Interviewer: The starting design is a nanobody against a VOC family protein from Staphylococcus.

The target sequence is MKFSPYLQLNGDTKEAIEFYENVFGARKLGVMTFGDIPTSPDFPLPPNVDHLVAHASIEIDGSTIMLADTFPGQPSEEGNLVIICITLDDKEQAHEIFEALAEDGQVEMPIAETSFSPAFGVVKDKFGVRFQIYTELNE

The nanobody starts as EVQLVESGGGLVQPGGSLTLSCAASGFTFSDYDMAWYRQAPGKKRELVAYILLGGETLYMKSVKGRFTISRDNAKNSVYLQMNSLRAEDTAVYYCAAMNPDEKKLYWGQGTLVTVSS

How does it sit?

Designer: Nothing here is measured: all structures and effects on binding are computed. Numbering runs sequentially along each chain, with no antibody scheme. The nanobody's CDR1 and CDR2 meet at target H55, on a strand, and CDR2 also covers target F34, I37 and F43. CDR3 lies against target V31, M32, D36 and P38, while the framework meets the target loop from P38 to P44.

Interviewer: What happens with L52Y and E56Q in the binder?

Designer: In CDR2, L52 rests against target F34 and A54, and E56 against target F71. The pair is predicted to impair binding severely. No reliable pose emerges, so contacts cannot explain the result.

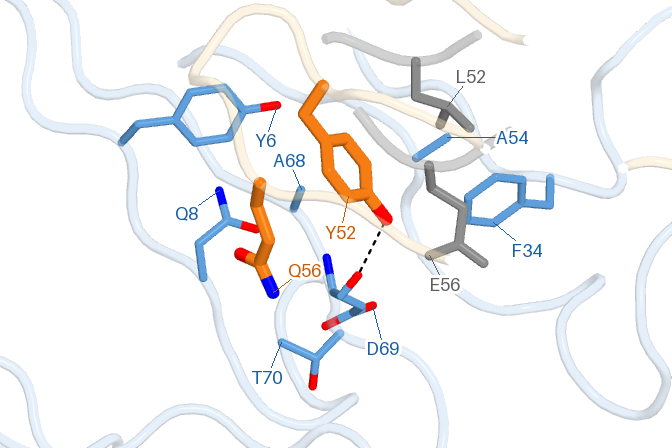
L52Y and E56Q, with old side chains gray, new ones orange, and target residues including F34, A54 and D69 blue. Here and below, any dashes link polar atoms that lie close in one sampled model; the description keeps to bonds found in a majority of the models.

Interviewer: And K103R with L105I?

Designer: Both sit in CDR3. K103 forms a salt bridge with target D36, hydrogen-bonds to the backbone of V31 and touches M32, while L105 touches target P38. Predicted binding is greatly impaired, and the pose is uncertain. Either side chain may fit poorly despite its similar chemistry.

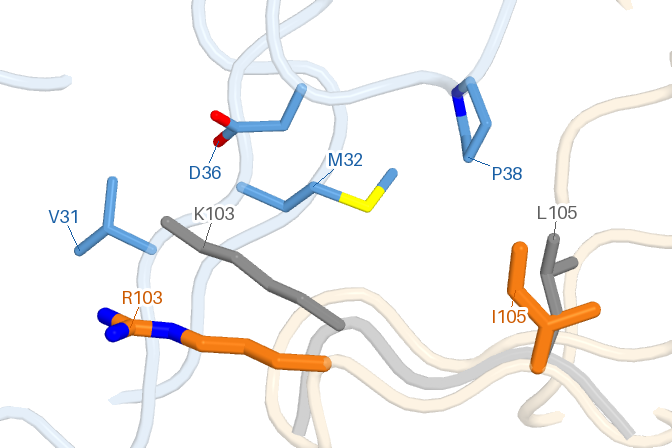
K103R and L105I, overlaid on the earlier pose, near target V31, D36 and P38.

Interviewer: What about L52M with P100A?

Designer: L52 touches target F34 and A54, and P100 in CDR3 touches target M32 and H55. This mutant is predicted to improve binding and becomes the best design so far. M52 keeps leucine's partners and adds H55, while A100 retains only M32. Flexible methionine may settle better here, though either mutation could be responsible.

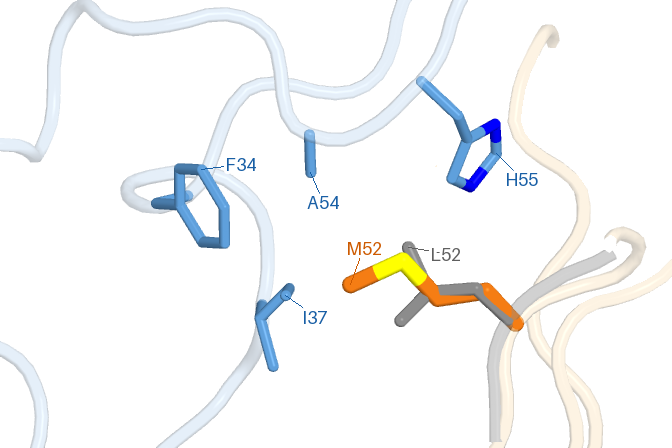
L52M near target F34, A54 and H55, with the old binder overlaid on the new pose.

Interviewer: Building on that, what does L105T do?

Designer: It replaces the leucine against target P38, and is predicted to impair binding sharply. The nanobody has no dependable placement. Threonine is shorter and more polar, so it probably covers the proline ring poorly.

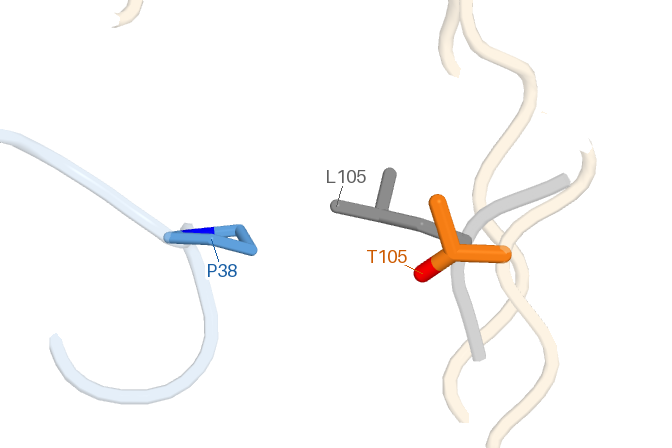
L105T, overlaid on the earlier pose, beside target P38.

Interviewer: How do M52F and L58F fare?

Designer: M52 contacts target F34, A54 and H55, and L58, also in CDR2, now contacts target F43 and L45. The prediction is a large impairment of binding, with no settled pose. Two rigid rings may crowd this hydrophobic patch.

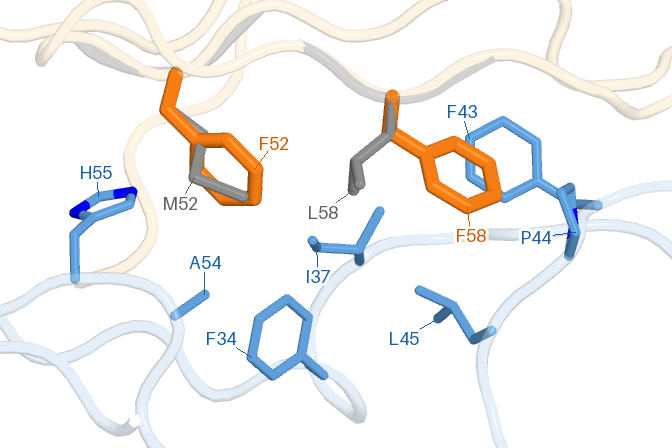
M52F and L58F, overlaid on the earlier pose, near target F34, F43, L45 and H55.

Interviewer: And D33S with K103R?

Designer: D33 in CDR1 hydrogen-bonds to target H55, and K103 links to target V31 and D36. Binding is predicted to be heavily impaired. The pose is unresolved, so disruption of those polar links is only a possible reason.

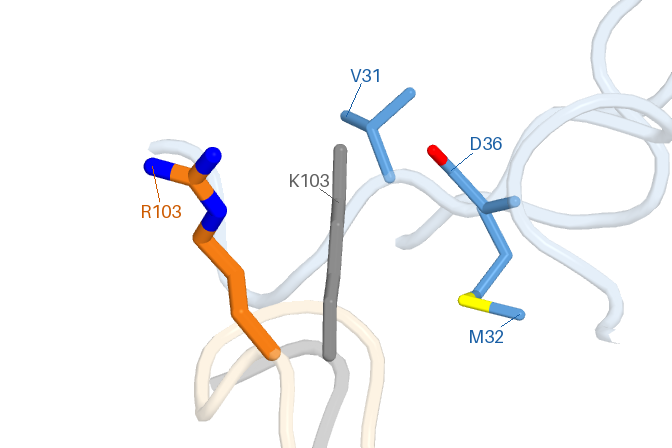
K103R, overlaid on the earlier pose, near target V31, M32 and D36.

Interviewer: What if L58F comes with K103T?

Designer: L58 lies against target F43 and L45, and K103 pairs with target D36. Together the mutations are expected to impair binding greatly, and no credible pose appears. Threonine cannot form the salt bridge, but its share of the effect is unknown.

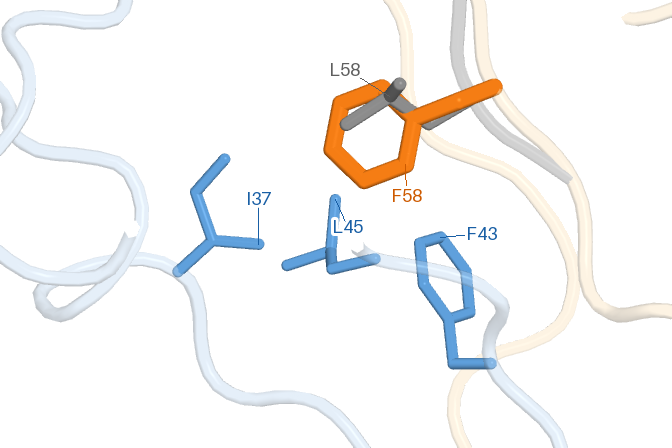
L58F, overlaid on the earlier pose, near target I37, F43 and L45.

Interviewer: What does E56R do?

Designer: In the best design so far, E56 only grazes target Y6. Arginine is predicted to improve binding and is carried forward. It hydrogen-bonds to the backbone of target D69, probably because its long side chain offers a donor to the carbonyl, which glutamate cannot.

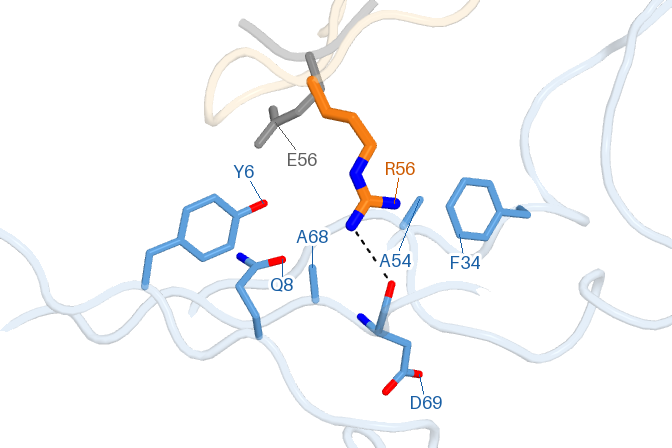
E56R near target Y6, F34 and D69.

Interviewer: With R56 in place, what about M52L and L58F?

Designer: M52 touches target F34, A54 and H55, and L58 touches target F34, F43 and L45. The pair impairs predicted binding and is not kept. Both positions retain their partners, and F58 adds target F71, but framework M60 loses target F43. The ring may displace its neighbor, so an added contact need not mean a better fit.

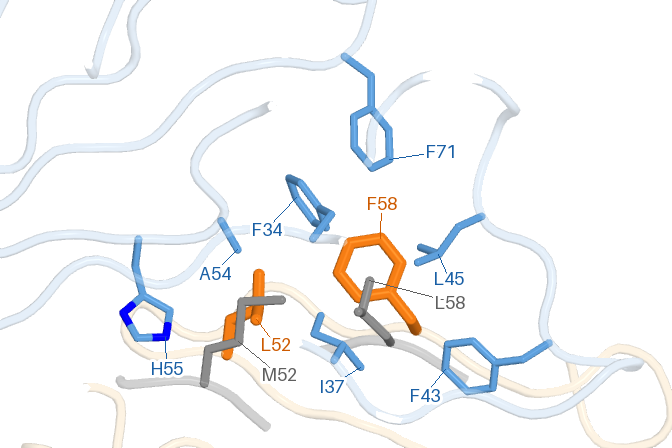
L58F and M52L near target F34, F43, H55 and F71.

Interviewer: And Y50H with M52Y?

Designer: Y50 in CDR2 leans on target I37, and M52 on target F34, A54 and H55. A severe impairment of binding is predicted, without a trustworthy pose. Every mutant with a ring at 52 fares similarly, suggesting limited room, though each carries another mutation.

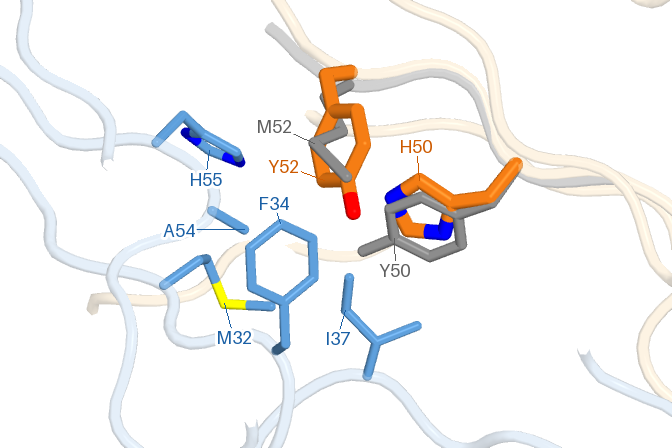
M52Y and Y50H, overlaid on the earlier pose, near target F34, I37 and H55.

Interviewer: How does R56I compare?

Designer: R56 bonds to the backbone of target D69. Isoleucine is predicted to impair binding drastically, leaving the placement uncertain. It probably lacks the reach, and its side chain cannot donate a hydrogen bond.

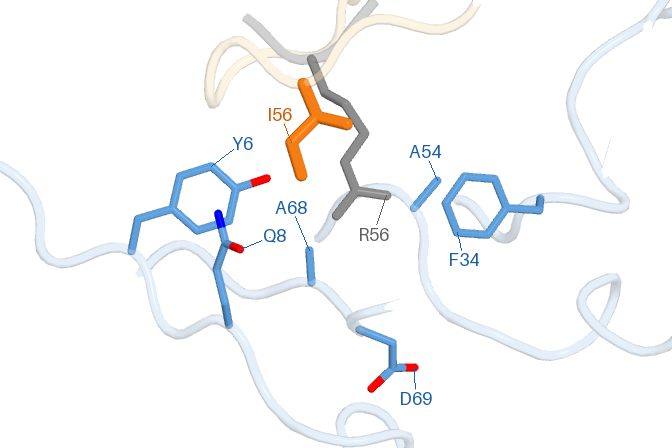
R56I near target Y6, F34 and D69.

Interviewer: What about R56H with L105Y?

Designer: These replace the arginine at target D69 and the leucine at target P38. Modelled binding is strongly impaired, with no clear pose. Histidine may be too short or tyrosine too bulky, and the pair cannot tell us which.

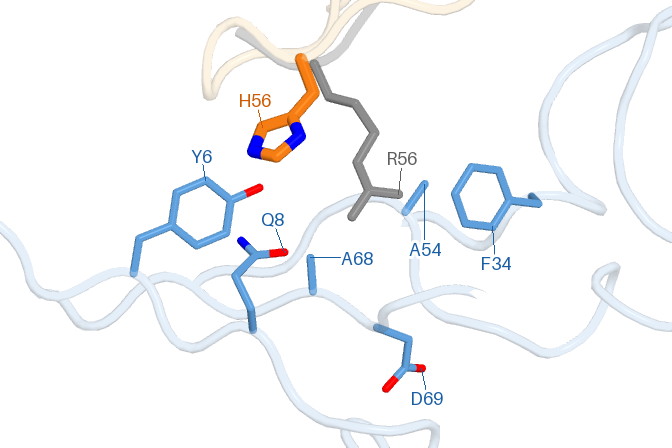
R56H near target Y6, A68 and D69.

Interviewer: What happens with D33L?

Designer: D33 touches and hydrogen-bonds to target H55. Leucine is predicted to impair binding, so aspartate stays. L33 contacts target M32 and I37 instead. Binder Y37, Y50 and M98 gain packing against target P38, F43 and D36 respectively, while M52 loses target F34 and M98 loses target P38. The rearranged packing apparently does not make up for the histidine bond.

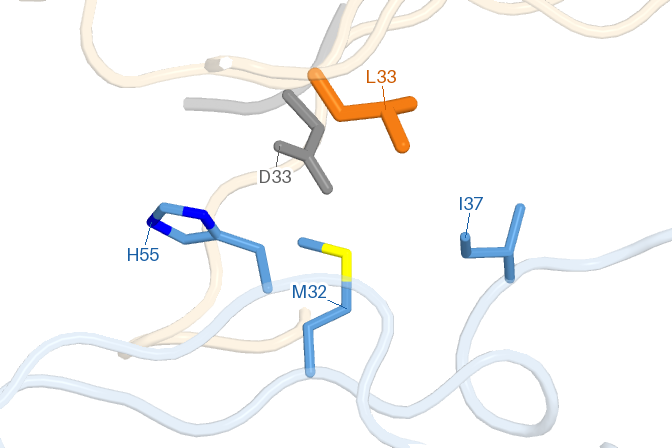
D33L near target M32, I37 and H55.

Interviewer: And G54Y with A100I?

Designer: G54 in CDR2 just brushes target Y6 and M66, and A100 rests on target G30 and M32. Predicted binding improves, and both mutations are kept. Y54 hydrogen-bonds to target S57 and lies against M66, while I100 keeps alanine's partners. Elsewhere, binder L47, M52 and R56 lose their links to target T39, F34 and D69 respectively. Fuller coverage of the strands may outweigh those losses, but neither mutation can take sole credit.

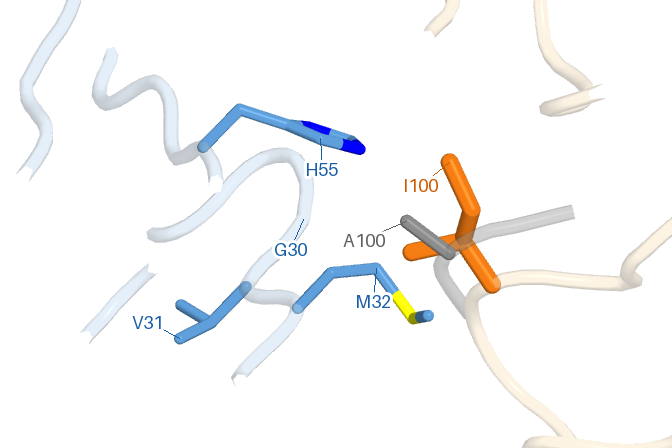
A100I near target G30, M32 and H55.

Interviewer: From there, what does L58W do?

Designer: L58 nestles among target F34, F43 and L45. Tryptophan is predicted to impair binding greatly. No convincing pose results, and its double ring is probably too large for the space.

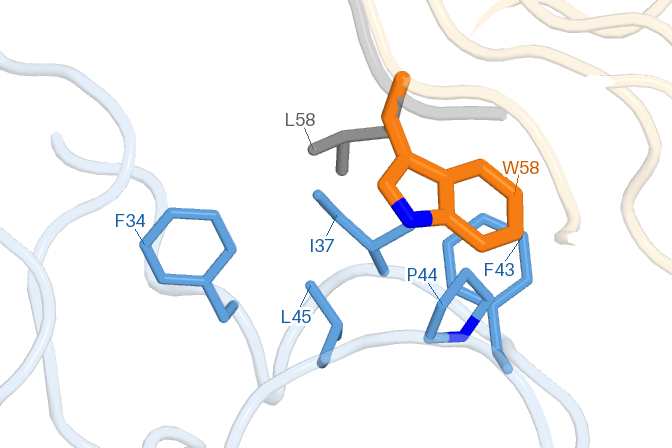
L58W, overlaid on the earlier pose, near target F34, F43 and L45.

Interviewer: What about M98Y with K103R?

Designer: M98 in CDR3 touches target M32 and P38, and K103 engages target V31, M32 and D36. This mutant is predicted to impair binding severely. Y98 keeps methionine's partners and bonds to the D36 backbone. R103 keeps the salt bridge but loses its packing and the V31 bond. Binder L47 gains target T39 and S40, M52 regains target F34, and I100 loses target G30. All mutants carrying K103R fare poorly, suggesting charge alone is insufficient, though none isolates it.

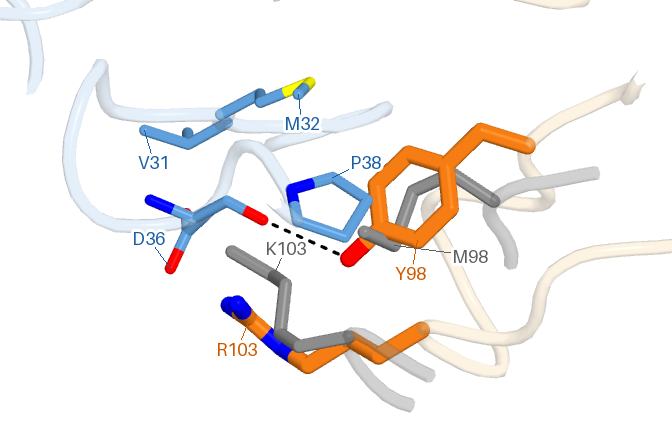
M98Y and K103R near target V31, M32, D36 and P38.

Interviewer: Which design is best overall?

Designer: The one carrying L52M, G54Y, E56R and P100I, the last by way of alanine. It is predicted to bind far better than the start, with moderate confidence in the modelled interface.

Its sequence is EVQLVESGGGLVQPGGSLTLSCAASGFTFSDYDMAWYRQAPGKKRELVAYIMLYGRTLYMKSVKGRFTISRDNAKNSVYLQMNSLRAEDTAVYYCAAMNIDEKKLYWGQGTLVTVSS

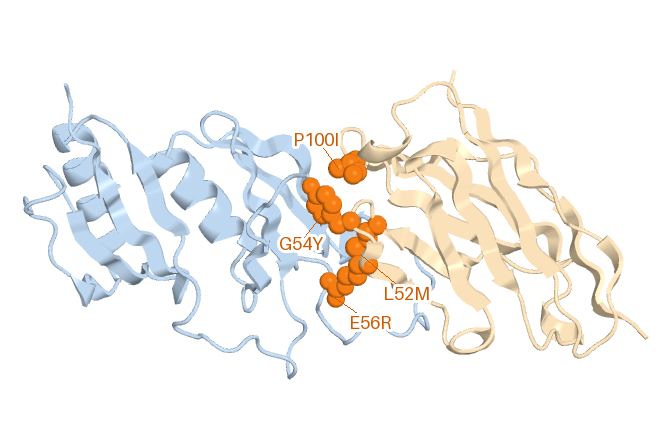
The whole final complex, with the target pale blue, the binder pale orange and side chains differing from the start as orange spheres.

Interviewer: So what does this target want from a binder?

Designer: The predictions favor well-placed polar groups around closely fitted hydrophobic packing. On the polar side, they favor aspartate at binder position 33 for target H55, and lysine at 103 for target D36 and the V31 backbone. Arginine is preferred at 56, although it ends up against target F34, so the D69 bond may not be its whole value.

For packing, they favor leucine at 58 against target F34, F43 and L45, and leucine at 105 against target P38. On the evidence of paired mutations only, they also favor binder Y50 at target I37, M52 at target A54 and H55, Y54 at target S57 and M66, and M98 and I100 around target M32.

They argue against aromatic rings at 52 and 58, threonine at 105, leucine at 33, isoleucine at 56 and replacing K103, with the cautions at 52 and 103 resting on pairs. Extra bulk appears useful where a small residue leaves room over the strands, and costly where a medium-sized side chain already fits.